# Reshaping a nanobody against SAV_4901

The starting design is a nanobody that sits against a largely helical face of its target, the UPF0336 protein SAV_4901 from Streptomyces avermitilis.

Target sequence: MALDQSFVGRSYPPTDPYEVGREKIREFAEAVGDPNPVYTDPEAAKALGYADVIAPPTFVFAITFKAAGQVVQDPQLGLDYSRVVHGDQKFAYTRPVRAGDRLTVTSTIESIKSLAGNDVVDVRGEVHDEAGEHVVTAITKLVARAAEEG

Starting nanobody: QVQLQESGGGLVQPGGSLRLSCAASGFDGDIIIYSWVRQAPGEGREWVSSIIWQGGTTYYADSVKGRFTIARDNVKNTLYLLMDSLKSDDTAVYYCAKIVIDPDDLGIIRYWGQGTQVTVSS

Numbering runs sequentially along each chain, without an antibody scheme. In the binder's CDR1 loop, I31 rests against target F61, A62 and F65, while binder S35 hydrogen-bonds to the backbone of target A31. CDR2 reaches target V32, T58, F61 and H86. In CDR3, L106 lies among target Y18, K24 and A62, and binder D104 forms a salt bridge with target K66.

Every structure here, like every gain or loss, is a computational estimate rather than a measurement. Each round makes replacements in the incumbent, the best binder so far.

## Round 1: I31->W + Q54->N + I99->V + L106->F

Is this combination predicted to give the target a stronger partner than the starting design?

Result: Yes, a stronger one, which becomes the incumbent.

Binder F106 keeps the leucine's contacts, including a backbone hydrogen bond to target K24, and adds target F28 and F59, suggesting that a ring fills this aromatic pocket better. Binder W31 trades target F61 for K66, binder N54 gains a hydrogen bond to the backbone of target H86, and binder V99 settles against target A31 and V32. The pose shifts, bringing binder D30 onto target F65 and H86. No single replacement can take the credit.

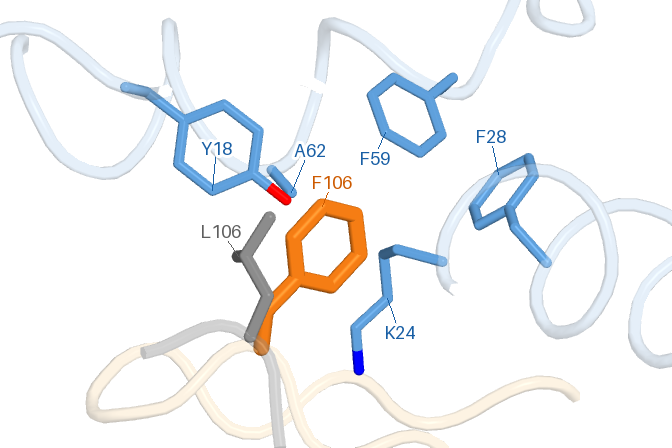
L106->F among target Y18, K24, F28, F59 and A62, with the old side chain gray, the new one orange and target residues blue. Throughout, dashed lines are the polar contacts of just the one model drawn; the description keeps to bonds found in a majority of the models.

## Round 2: V99->M + R110->F

Does this pair push the predicted affinity up or down?

Result: Far down, and the incumbent stays.

In CDR3, V99 touched target A31 and V32, while binder R110 lay against target A31 and hydrogen-bonded to the backbone of target E30. The variant cannot be placed reliably. Methionine may crowd the helix, and a phenylalanine side chain cannot donate that bond, but both explanations are inferences.

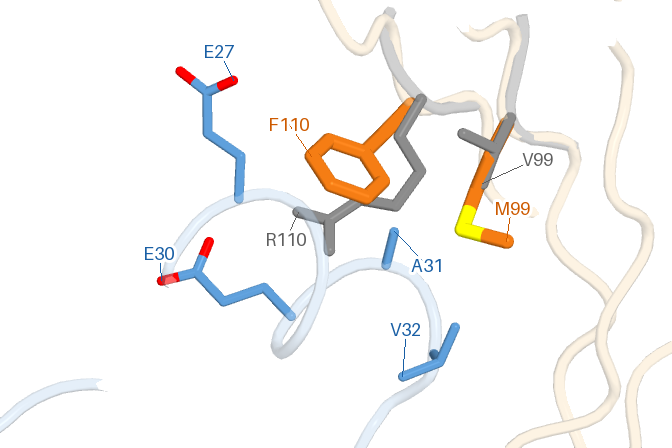
V99->M + R110->F near target E27, E30, A31 and V32, with the old binder laid onto the new pose.

## Round 3: I108->L

Would this variant be a stronger or a weaker candidate for binding?

Result: Slightly stronger, by prediction, and L108 is carried forward.

This CDR3 residue keeps its contacts with target E27 and F28 and adds A31, although binder I101 loses target A62. Leucine branches farther from the backbone than isoleucine, which may let it lie a little more snugly along the helix.

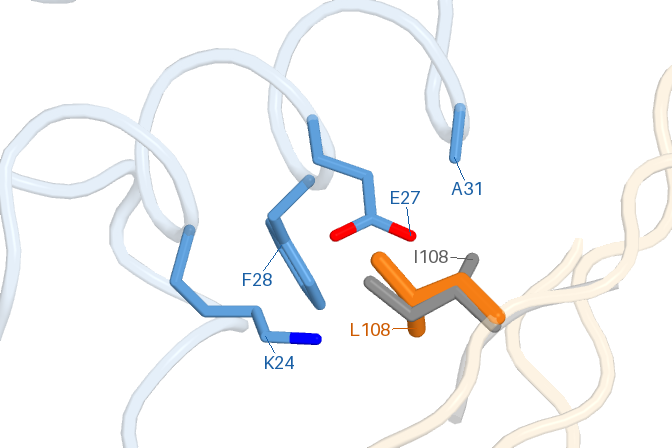
I108->L beside target K24, E27, F28 and A31.

## Round 4: S35->Q

Up, down or flat: how does this replacement affect modelled binding?

Result: Sharply down, so serine stays.

In the incumbent, S35 hydrogen-bonds to the backbone of target V32. With glutamine, no dependable pose emerges. Glutamine can also form hydrogen bonds, but it is probably too long for such a close approach.

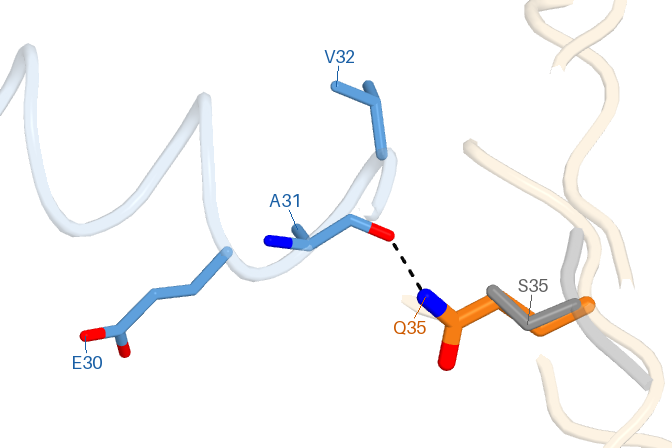
S35->Q near target E30, A31 and V32, with the old binder overlaid on the new pose.

## Round 5: S35->Y + I101->Y + P103->E + L108->N

Should we expect these replacements to make a stronger partner than the incumbent?

Result: No, a much weaker one is predicted, and none is kept.

Binder Y35 touches target A31 in place of serine's hydrogen bond, and binder Y101 moves from target F61 to A62. Binder E103 still meets target K66 but loses the backbone hydrogen bond to it. Binder N108 hydrogen-bonds to target E27, giving up the nonpolar contacts with F28 and A31. The pose shifts and binder D30 lets go of target F65 and H86. The new contacts apparently cannot repay these losses.

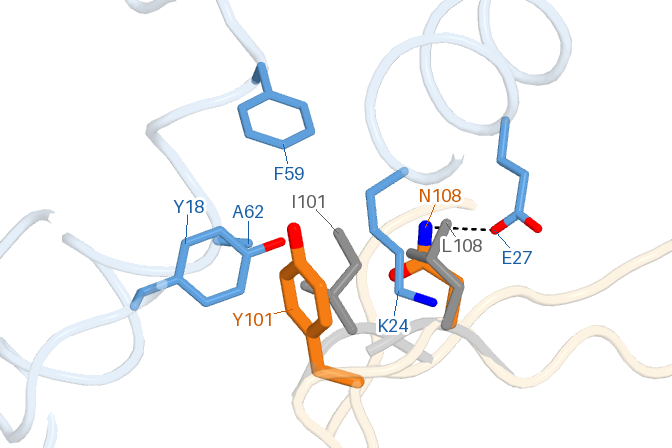
L108->N + I101->Y near target Y18, K24, E27, F59 and A62, with the old binder superimposed on the new pose.

## Round 6: D30->Y + W31->M + I101->A + L108->R

Which way does this set move the computed affinity?

Result: A long way down, and the incumbent holds.

Binder Y30 only grazes target F65 and loses the hydrogen bond to target H86. Binder M31 leaves target F65 and K66 for F28 and F61, while binder A101 gives up target F61 and scarcely reaches A62. Binder R108 forms a salt bridge with target E27 but sits near the like charge of target K24, which may offset the benefit. The shifted pose also lacks the hydrogen bond from binder S35.

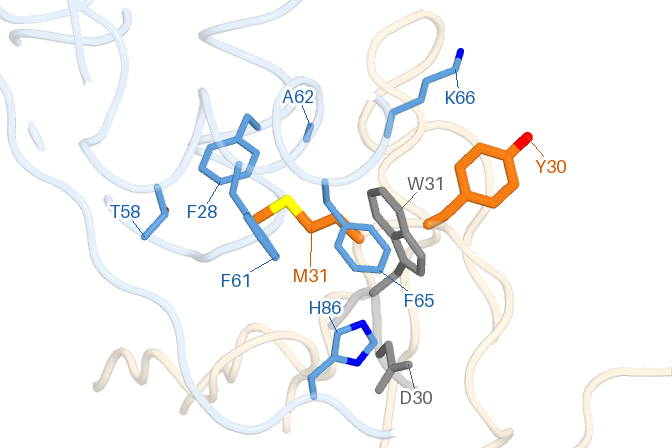
D30->Y + W31->M with target F28, T58, F61, A62, F65, K66 and H86.

## Round 7: I101->V + R110->A

Does this pair make a stronger or a weaker candidate?

Result: Much weaker in the prediction, so neither is retained.

Binder V101 loses target F61 and only brushes A62. Binder A110 still touches target A31 but lacks arginine's hydrogen bond to target E30. Despite new contacts elsewhere, binder D30 again leaves target F65 and H86. Shortening these CDR3 side chains may unsettle the fit as far away as CDR1.

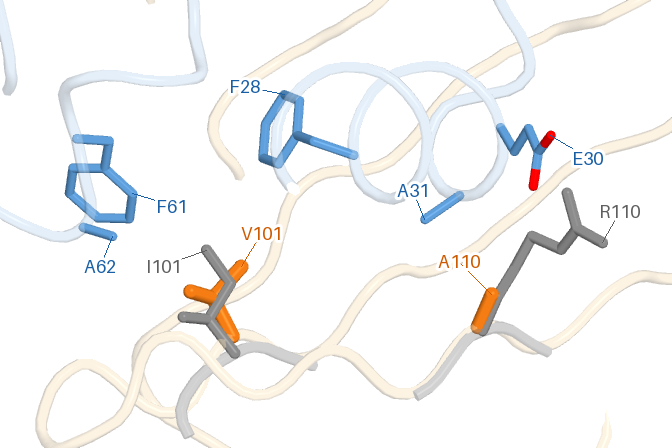
I101->V + R110->A with target F28, E30, A31, F61 and A62.

## Round 8: W31->I + T57->I

Is predicted binding up, down or flat with these replacements?

Result: Steeply down, and the incumbent remains.

Restoring isoleucine at binder position 31 exchanges target F65 and K66 for F61. In CDR2, T57 hydrogen-bonded to the backbone of target Q89 and touched F91, whereas isoleucine meets target T58 instead. The pose shifts and binder D30 loses its contacts. Tryptophan's broad ring may help seat CDR1, but its effect cannot be separated from the CDR2 change.

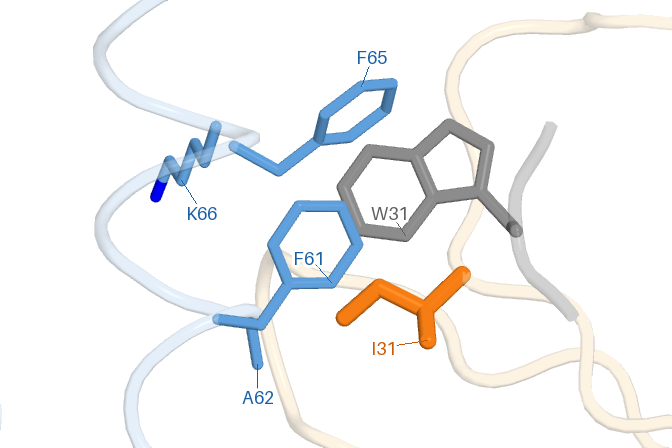
W31->I against target F61, A62, F65 and K66.

## Round 9: D30->S

Does this replacement give the target a stronger predicted partner?

Result: No, a weaker one, so aspartate stays.

Binder S30 touches target F65 and H86 and hydrogen-bonds to the H86 backbone, just as aspartate did, so local contacts do not explain the drop. Farther away, binder I33 and W53 gain contacts, but binder F106 loses its packing against target K24, F28 and F59, which may be the greater cost.

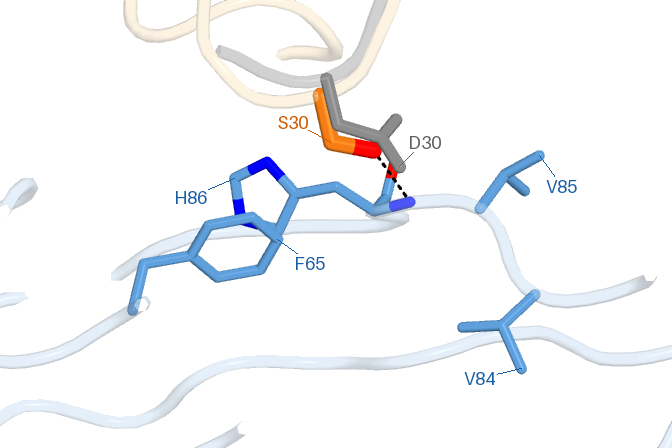
D30->S beside target F65, V84, V85 and H86.

## Round 10: D30->G + N54->Q

Would you expect this pair to raise or lower affinity?

Result: Predicted affinity falls greatly, and both replacements are dropped.

Binder D30 and N54 each hydrogen-bonded to the backbone of target H86, and the variant has no trustworthy pose. Removing one side chain and lengthening the other plausibly spoils the match to this target strand.

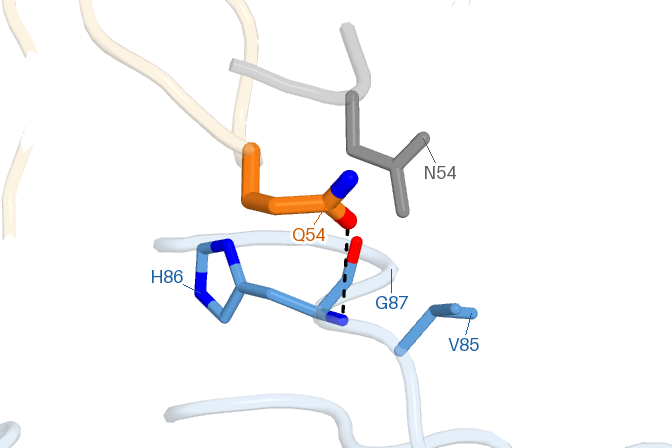
N54->Q near target V85, H86 and G87.

## Round 11: S35->Y

On its own, does this replacement yield a stronger or a weaker candidate?

Result: Far weaker, as modelled, and S35 remains.

Serine's hydrogen bond to target V32 gives way to an uncertain placement of the whole binder. Both glutamine and tyrosine fare badly here as lone replacements, which suggests that space is tight.

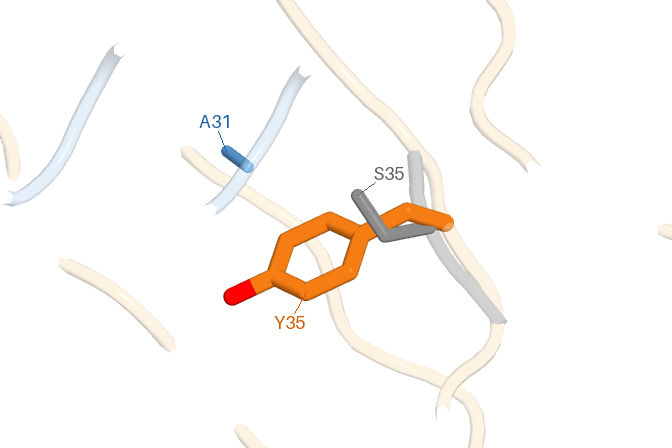
S35->Y near target A31, with the old binder laid onto the new pose.

## Round 12: W31->I + F106->L + G107->P + L108->I

Up, down or flat: where does computed binding go with this set?

Result: Far down, leaving the incumbent in place.

Binder positions 31, 106 and 108 revert to their starting residues, removing the rings that met target F65 and the pocket around target F28. Binder G107 hardly touched target K24, but proline restricts the backbone and could distort CDR3. With no reliable pose, the cause remains open.

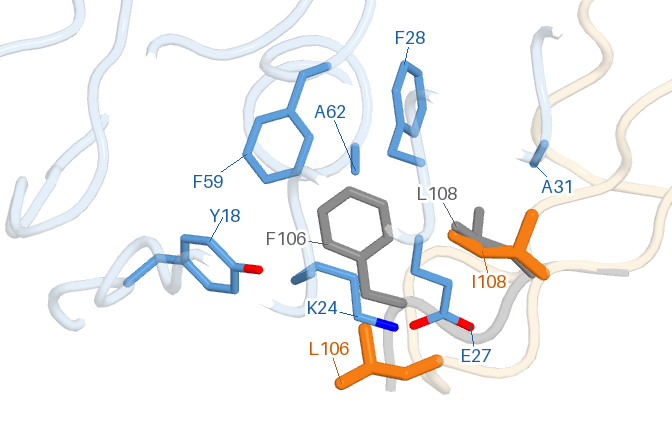
F106->L + L108->I with target Y18, K24, E27, F28, A31, F59 and A62.

## Round 13: G55->A + T57->A

Is this variant predicted to be a stronger partner than the incumbent?

Result: Yes, slightly stronger, and both alanines are carried forward.

Where glycine only skimmed target D88, binder A55 nestles against target H86, D88 and Q89. Binder A57 still touches target Q89 but gives up threonine's hydrogen bonds and its contact with target F91. Binder N54 also stops packing against target H86. The added methyl at position 55 may outweigh these losses, though neither replacement is tested alone.

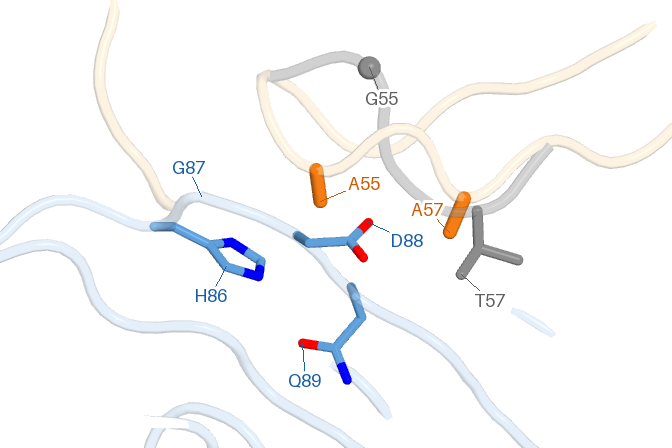
G55->A + T57->A along target H86, G87, D88 and Q89, with the old binder overlaid on the new pose.

## Round 14: D30->H + A57->D

Do these replacements send modelled affinity up or down?

Result: Down by a wide margin, and the incumbent stands.

Binder D30 engaged target F65 and H86, and binder A57 touched target Q89, but the variant finds no convincing pose. Histidine may not reproduce aspartate's bonding geometry, and a negative charge at binder position 57 may sit poorly near target D88.

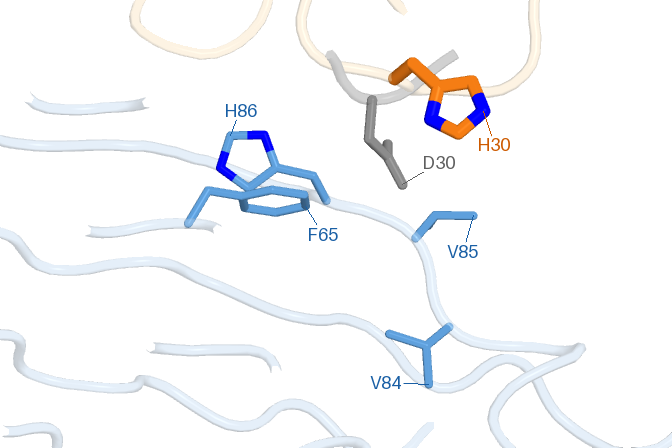
D30->H beside target F65, V84, V85 and H86.

## The resulting design

The best design overall comes from round 13: QVQLQESGGGLVQPGGSLRLSCAASGFDGDWIIYSWVRQAPGEGREWVSSIIWNAGATYYADSVKGRFTIARDNVKNTLYLLMDSLKSDDTAVYYCAKVVIDPDDFGLIRYWGQGTQVTVSS

It carries I31->W + Q54->N + G55->A + T57->A + I99->V + L106->F + I108->L. It is predicted to bind far better than the start, with a confidently modelled interface.

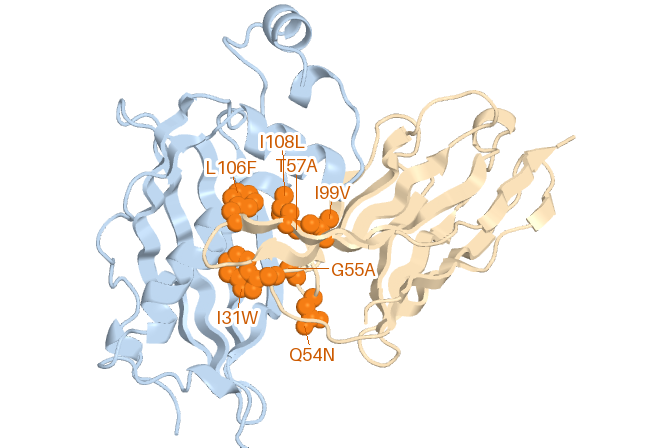
The final complex, with the target pale blue, the binder pale orange and side chains that differ from the start as orange spheres.

## What this target wants

The predictions favor nonpolar packing against the target's helices: aromatic binder F106 among target Y18, F28 and F59, and broad binder W31 across target A62, F65 and K66. These rings arrived together, so their separate worth is inferred. Medium aliphatic side chains at binder positions 99, 101 and 108 complete the surface, with leucine slightly preferred to isoleucine at 108.

They also favor polar contacts with the target's backbone, from binder D30 to target H86 and from the small binder S35 to target V32. Beside target H86 to Q89, alanines at binder positions 55 and 57 have a slight joint advantage.

The clearest things to avoid are bulky side chains at binder position 35 and, less severely, serine at 30. Combinations that put polar or charged residues at binder position 108, or replace binder W31, I101 or R110, are also predicted to bind much worse, though the blame cannot be assigned to any one replacement.